# Shaping a nanobody against a bacterial restriction-modification control element

The starting design was a 112-residue nanobody that lay against a helical face of its target, a bacterial restriction-modification system control element. All structures and binding outcomes described here were computed, and none was measured.

Target sequence: MGTHSPLIGYLNTSIFTSVKKNKILVQIGENIRVARLKQNLSQEQLSFKAGLDRSYVGGVERGERNIAAVNLIKIAEALNIKPALLLNDVSSHKEK

Starting nanobody: EVQLVESGGGLVQAGGSLRLSCVASGIDVSDNYMAWYRQPPGNERDWVATIGRSNINYADSVKGRFTVSRDNAKNTLYLQMNSLEPEDTATYYCWDDDDQIWGQGTLVTVSS

Predicted structure:
């Protein structure tokens, strides 16, 4: 990962090659992945149903992309579930 | 090249047990999001279980009877199936969700 043009390869490569793992985004990605797998859908099939690029969906599921709210809704609709289910457990609050 | 190979299927009496294995070669599936599916004869493929890095989920129909586990050192995913019932008869498939690849399947037949 982290490909750049040869001329600019030394500039800020850590920005392009660093896989940022925000715990909230990881949990959202896991929620999407679990819901998709329960429905026997590949990433390609979900992407097609949601009208999104497969690499975008894959990145979202791995917690590598900060998913836009509109795209979260598209994914929930493609999965035929309430969008709120994709936000389960994303808070770091401990249960009481 | 890159493949998942399931094994451990066979004929078993109702109430019996089987352990399925899914060995990956050509790729490292350590901590990958992996799943088991099954396809009963003449039916669509159904989700059975998923194992991620820190979470495991089961279909309601198999909870308490099936256990998924993995051995990262052997690059292998397991499905322990206990208290088997005739409706568990299916071809069982291993799925690597991170790499989006299927195994070839292993047939489990549960006789009444």
């Amino acid at each position: 990962m982290g490909t750049h043009s040869p001329l600019i390869g030394y500039l800020n490569t850590s920005i392009f090659t660093s896989v940022k793992k925000n715990k909230i985004l990881v949990q959202i990605g896991e929620n999407i992945r679990v819901a998709r797998l329960k429905q026997n859908l590949s990433q390609e099939q979900l992407s097609f149903k949601a009208g999104l690029d497969r690499s975008y969906v894959g990145g979202v599921e791995r917690g590598e992309r900060n998913i836009a709210a509109v795209n979260l809704i598209k994914i929930a609709e493609a999965l035929n579930i309430k969008p709120a289910l994709l936000l389960n457990d994303v808070s770091s609050h401990k249960e009481k | 090249e890159v493949q998942l190979v399931e094994s451990g299927g066979g004929l078993v009496q109702a109430g019996g047990s089987l352990r399925l294995s899914c060995v990956a070669s050509g790729i490292d599936v350590s901590d990958n999001y992996m799943a088991w599916y099954r396809q009963p004869p003449g039916n669509e493929r159904d989700w059975v279980a998923t194992i991620g890095r820190s979470n495991i989920n089961y279909a309601d129909s198999v909870k308490g009877r099936f256990t998924v586990s993995r051995d990262n050192a052997k690059n292998t995913l397991y499905l322990q199936m206990n208290s088997l019932e005739p409706e568990d008869t299916a071809t069982y498939y291993c799925w690597d969700d991170d790499d989006q690849i299927w195994g070839q399947g292993t047939l489990v037949t549960v006789s009444s």

Numbering runs sequentially along each chain, without an antibody scheme. The binder's framework residues Y37, R45 and W47 met the target around L37, K38 and N40, while Y33 in CDR1 rested on target E30, R33 and L37. In CDR3, D97 formed salt bridges with target R33 and R36, D98 also paired with target R33, and Q100 reached target Q43.

## 1. Y33L

The first substitution put leucine in place of the CDR1 tyrosine that lay against target E30, R33 and L37. This variant was predicted to bind about as tightly as the start, which remained the current lead. Leucine kept the contacts with target R33 and L37, and binder N55 gained a hydrogen bond to target E30, so the aromatic ring seemed dispensable.

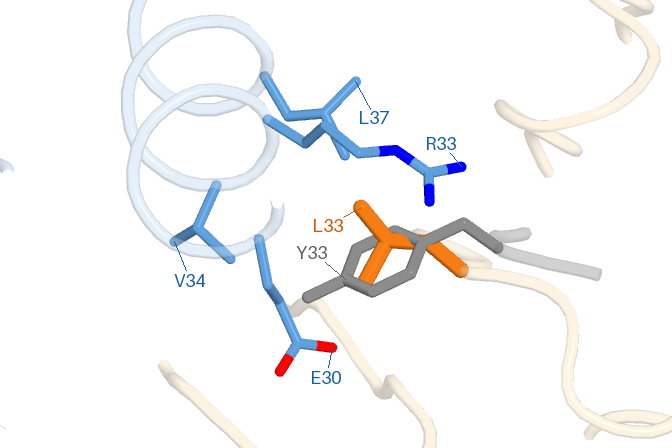
Y33L beside target E30, R33 and L37, with the old side chain gray, the new one orange and target residues blue. Throughout, dashed lines are the polar contacts of just the one model drawn; the description keeps to bonds found in a majority of the models.

## 2. N57F

In CDR2, N57 only grazed target V34. With phenylalanine there, the variant was expected to be a stronger binder, and it became the current lead. The ring settled against target E30 and V34, and binder T50 and N55 gained contacts, although binder R45 lost its backbone hydrogen bond. Covering the nonpolar valine probably supplied the benefit.

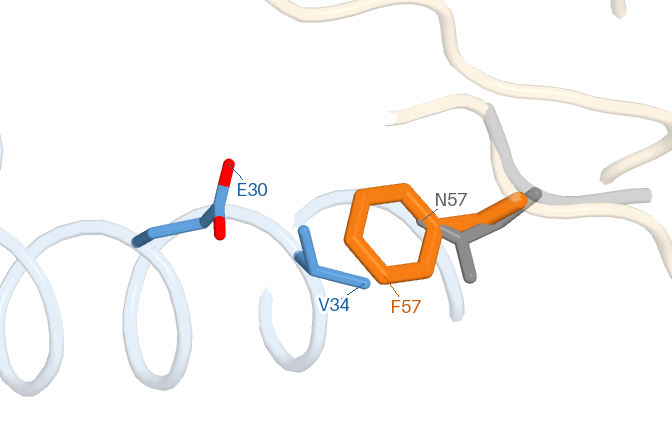
N57F beside target E30 and V34.

## 3. Y33P and S54L

Proline replaced Y33, which now hydrogen-bonded to target E30 and leaned on target R33, and leucine replaced S54, a CDR2 residue with no lasting contact. Together they were predicted to give tighter binding, and both were carried forward.

The pose shifted. Binder P33 stayed against target R33, while L54 nestled against target K23 and V26 and made a backbone hydrogen bond to target E30. Binder W47 and T50 closed onto target V34. The added nonpolar contact plausibly helped, but the credit could not be divided.

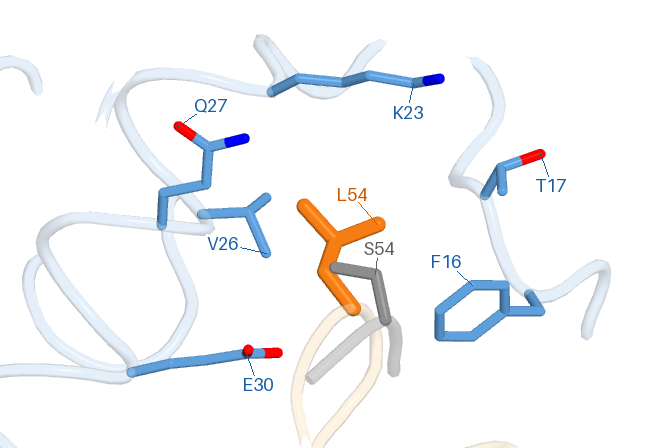
S54L near target K23, V26 and E30, with the old binder laid onto the new pose.

## 4. D28K

This substitution reversed the charge of a CDR1 residue that made no consistent contact with the target. Predicted binding was essentially unchanged, and the current lead stood. Lysine found no partner either, suggesting that the position lay outside the working interface.

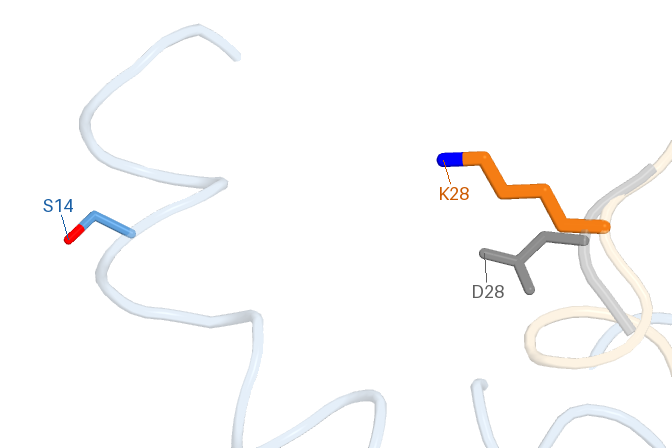
D28K with target S14.

## 5. D28F, R53G and N55L

Alongside the unengaged D28, two CDR2 residues changed. R53 sat near the like-charged target K21 and made a backbone hydrogen bond to target E30, while N55 bonded to that glutamate through both backbone and side chain. The variant was predicted to bind more weakly and was dropped.

In a shifted pose, the backbone bonds survived and F28 remained unengaged. Binder L55 rested on target Q27 and E30 but could not supply a side-chain hydrogen bond. That loss, or glycine's flexibility, may have loosened the loop's hold.

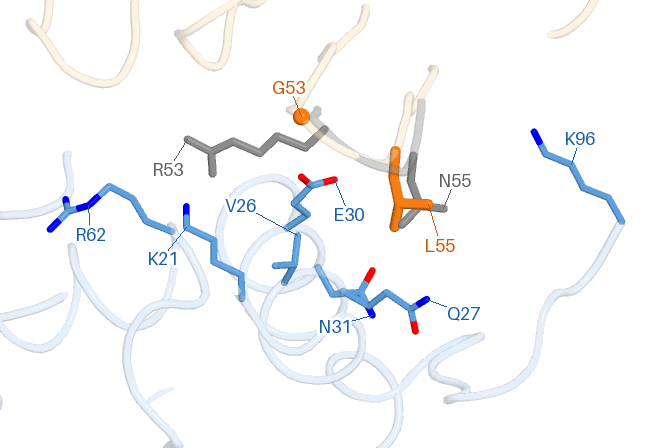
N55L and R53G near target K21, Q27 and E30.

## 6. L54Y, N55R and D97F

Here the substitutions fell on L54, which touched target K23 and V26, on N55, which bonded to target E30, and on D97, the partner of target R33 and R36. The result was expected to be a far weaker binder than the current lead. It could not be placed reliably, so its contacts were unknown. Phenylalanine cannot form aspartate's salt bridges, though the bulkier CDR2 residues may also have contributed.

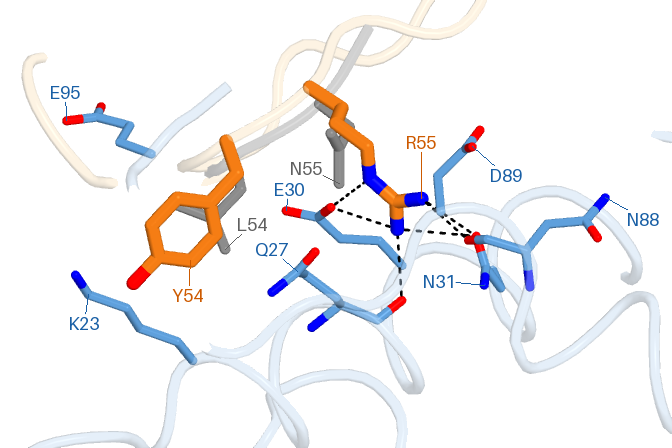
L54Y and N55R near target K23, Q27, E30 and N31.

## 7. R53E, D99N and Q100E

Binder R53, close to target K21, became glutamate. In CDR3, D99 had no regular partner and Q100 merely brushed target S42. This combination was predicted to bind more tightly and took over as the current lead.

Binder E53 formed a salt bridge with target K21, touched target V26 and kept the backbone bond to target E30. N99 and E100 remained peripheral. Turning repulsion into attraction was the likeliest explanation, although R53E was never tested alone.

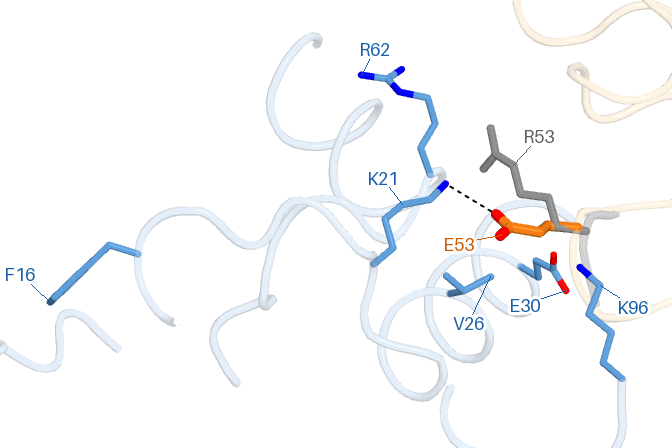
R53E near target K21, V26 and E30.

## 8. T50W, D98N and E100D

Before these substitutions, T50 in CDR2 lay against target V34, D98 paired with target R33, and E100 skimmed target S42, Q43 and R54. Much weaker binding was predicted, and the variant was set aside.

Tryptophan spread over target E30, R33 and L37, N98 could not keep the salt bridge, and D100 made no lasting contact. Binder Y37 and R45 also lost their hydrogen bonds to the target. The large ring may have disturbed the framework's seating, but its effect was not isolated.

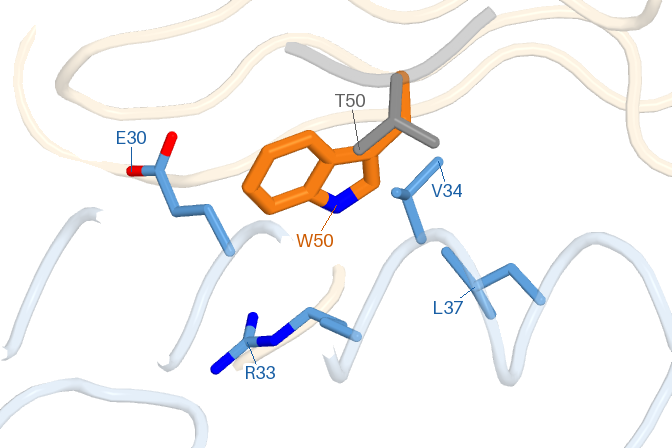
T50W beside target E30, R33, V34 and L37.

## 9. G52T

Threonine replaced a CDR2 glycine that scarcely reached target E30. The variant was expected to be neither a stronger nor a weaker binder, so glycine stayed. T52 lay against that glutamate and hydrogen-bonded to it, but binder E53 and L54 lost contact with target V26 and K23, respectively. Gains and losses apparently cancelled.

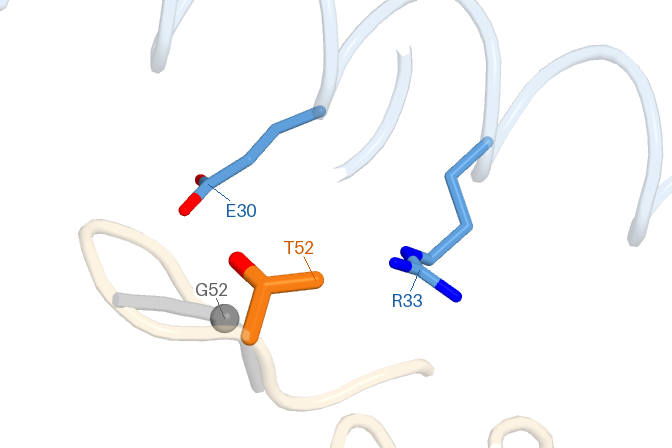
G52T beside target E30 and R33.

## 10. P33S, F57R and D98Y

Binder P33 and D98 both engaged target R33, by close contact and a salt bridge respectively, while F57 covered target E30 and V34. With all three replaced, the nanobody was predicted to bind far more weakly than the current lead.

Binder S33 hydrogen-bonded to target R33, and R57 bonded to target N31 while still touching V34. Y98 only grazed target R62. The new polar contacts perhaps could not repay the combined loss of an aromatic ring, a rigid proline and a negative charge.

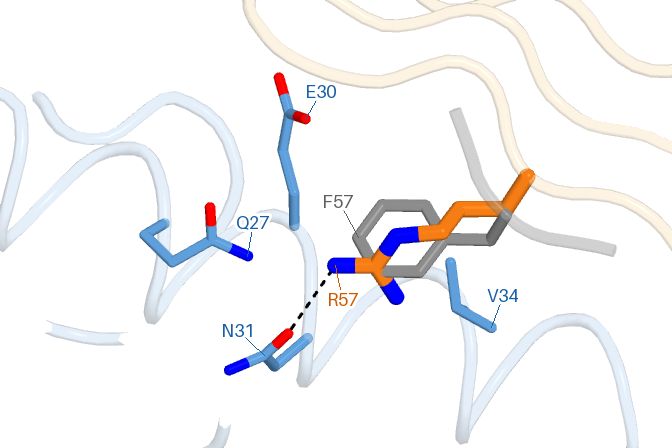
F57R near target E30, N31 and V34.

## 11. L54Y and D97R

Tyrosine replaced L54, which sat among target K23, V26 and K96, and arginine replaced D97, which bridged target R33 and R36. A much weaker binder was expected, and neither substitution was kept. No dependable pose emerged. A positive charge facing the target's arginines was a plausible cause, though tyrosine could have shared the blame.

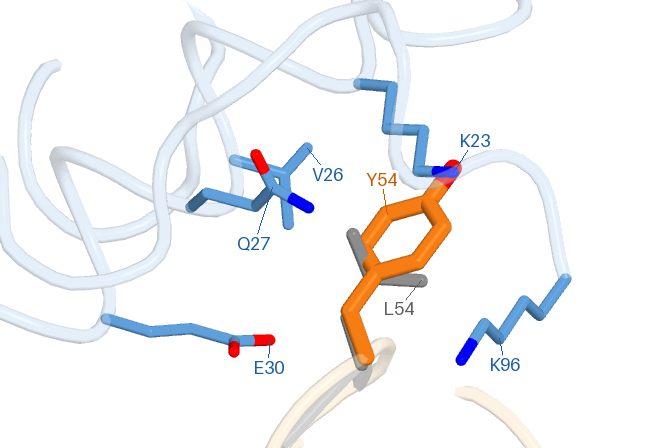
L54Y near target K23, V26 and K96.

## 12. D97G

This time D97 changed alone, losing the side chain that paired with target R33 and R36. The variant was predicted to bind far more weakly, leaving the current lead in place. Glycine hardly reached target R36, and binder D98 lost its salt bridge too. The aspartate therefore appeared to anchor CDR3 on the arginines, despite the like charge of nearby target E61.

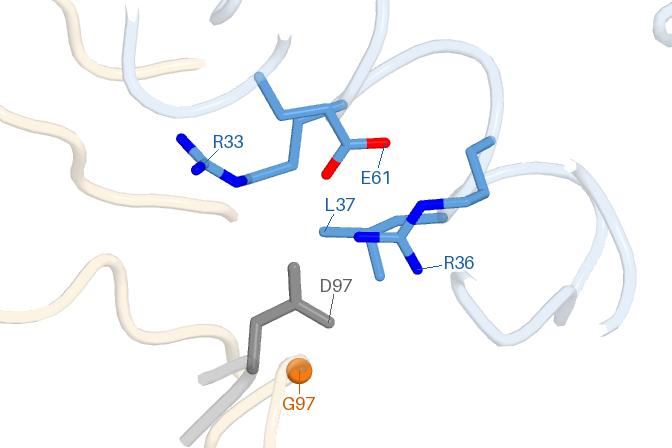
D97G beside target R33, R36 and E61.

## 13. L54K and F57G

Both substitutions replaced hydrophobic CDR2 residues: L54, against target K23, V26 and K96, and F57, over target E30 and V34. Predicted binding weakened sharply, and the pair was discarded.

K54 retained only the backbone bond to target E30, and G57 left target V34 almost untouched. Lost nonpolar contact probably mattered, perhaps compounded by placing lysine among the target's own lysines.

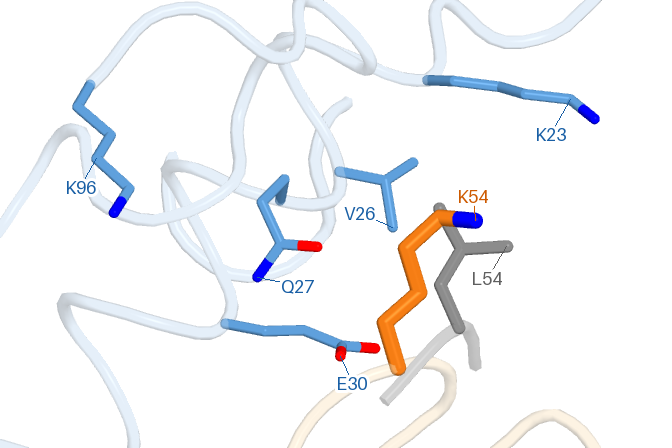
L54K near target K23, V26, E30 and K96.

## 14. G52N and D97V

Asparagine replaced G52, at the edge of target E30, and valine replaced D97, opposite target R33 and R36. Compared with the current lead, this was expected to be a far weaker binder. Its position on the target was uncertain, but given the D97G result, losing the carboxylate could have been enough.

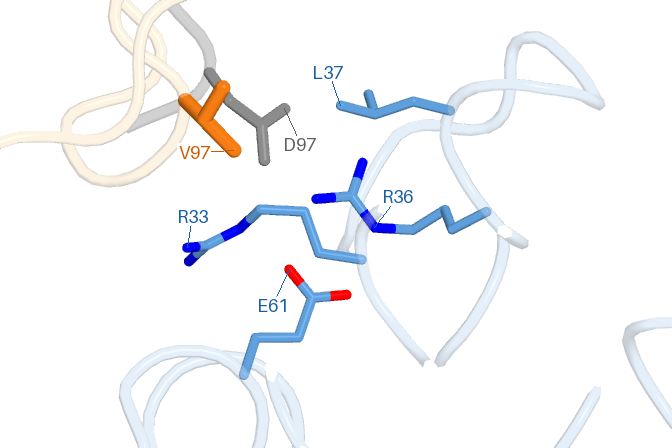
D97V beside target R33, R36 and L37.

## 15. A35Q, L54K and D97V

A35 in CDR1, in faint contact with target L37, changed along with L54, beside target K23, V26 and K96, and the salt-bridging D97. The variant was predicted to bind much more weakly and was not retained. With no trustworthy pose, contacts could not explain the result. The missing aspartate was again a suspect, and glutamine's own effect remained unknown.

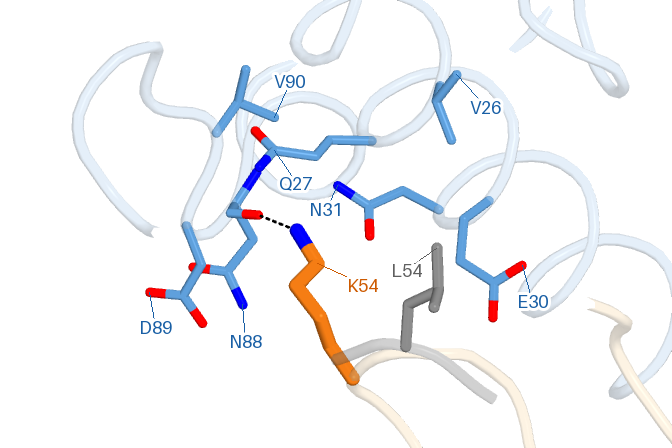
L54K near target V26, Q27 and E30.

## 16. T50Y

Binder T50, resting on target V34, became tyrosine. Binding was predicted to be about as tight as before, and the current lead held. The ring touched target E30, R33, V34 and L37 and hydrogen-bonded to the glutamate, while binder F57 lost its contact with that residue. The site evidently had room for tyrosine, but the broader contact may partly have displaced an existing one.

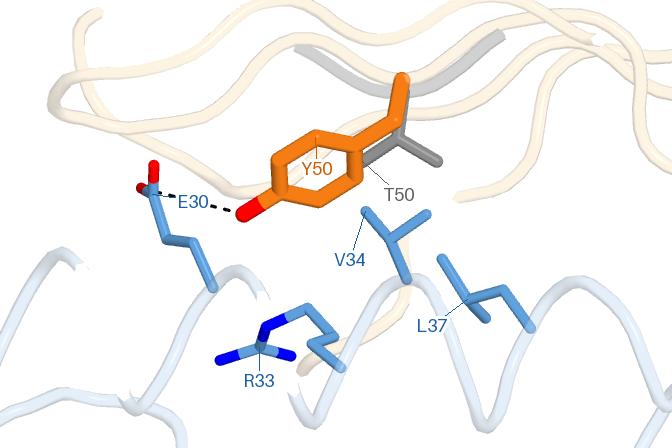
T50Y beside target E30, R33, V34 and L37.

## 17. E53W and L54D

Tryptophan replaced E53, the partner of target K21, and aspartate replaced L54, which leaned on target K23, V26 and K96. This variant was expected to be a weaker binder and was passed over.

W53 lay against target K21 without a salt bridge, while D54 formed one with target K23 and still touched V26. Binder N55 lost a hydrogen bond to target K94. The surface seemed to prefer the acid at binder position 53 and the hydrophobic residue at 54.

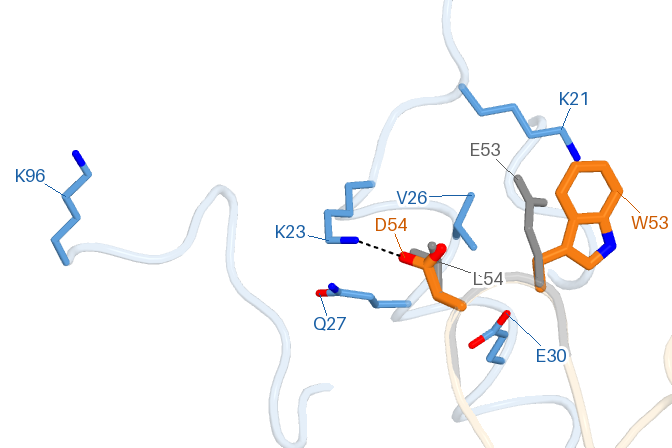
E53W and L54D near target K21, K23 and V26.

## 18. T50S

Serine removed a methyl group from T50, the neighbor of target V34. Little change in binding was predicted, and threonine was kept. S50 only brushed target V34 and L37, and binder D98 lost its salt bridge to target R33. Neither that bridge nor threonine's contact therefore seemed essential.

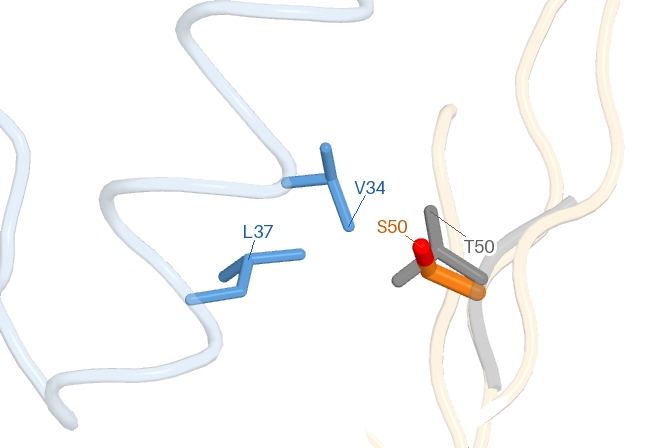
T50S beside target V34 and L37.

## The final design and what the target wants

The best design was variant 7, carrying Y33P, R53E, S54L, N57F, D99N and Q100E. It was predicted to bind far more tightly than the start, with a confidently modelled interface.

Final nanobody: EVQLVESGGGLVQAGGSLRLSCVASGIDVSDNPMAWYRQPPGNERDWVATIGELNIFYADSVKGRFTVSRDNAKNTLYLQMNSLEPEDTATYYCWDDDNEIWGQGTLVTVSS

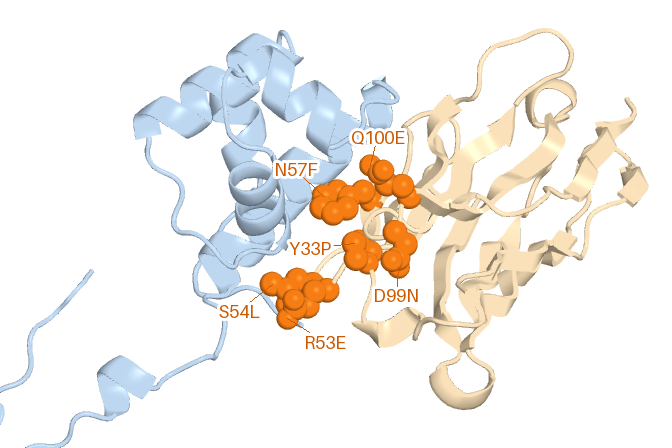
The final complex, with the target pale blue, the binder pale orange and side chains that differ from the start as orange spheres.

The predictions favor aspartate at binder position 97, facing target R33 and R36. Every variant lacking it was expected to be a far weaker binder. In CDR2 they favor an acid at 53 for target K21, leucine at 54 against target V26 and the neighboring lysine stems, a hydrogen-bonding asparagine at 55 for target E30, and phenylalanine at 57 over target V34. Of these CDR2 choices, only phenylalanine was tested alone. Binder Y37, R45 and W47, never varied, complete the interface around target L37 to N40.

Binder positions 28, 33, 50 and 52 each tolerated a single substitution, though added contacts at 50 and 52 brought no predicted gain. The predictions argue against removing the charge at 97 and, less directly, against charged residues or tyrosine at 54 and against giving up the ring at 57. Overall, they favor acids that meet the target's basic residues, with hydrophobic side chains covering the valines along its helix.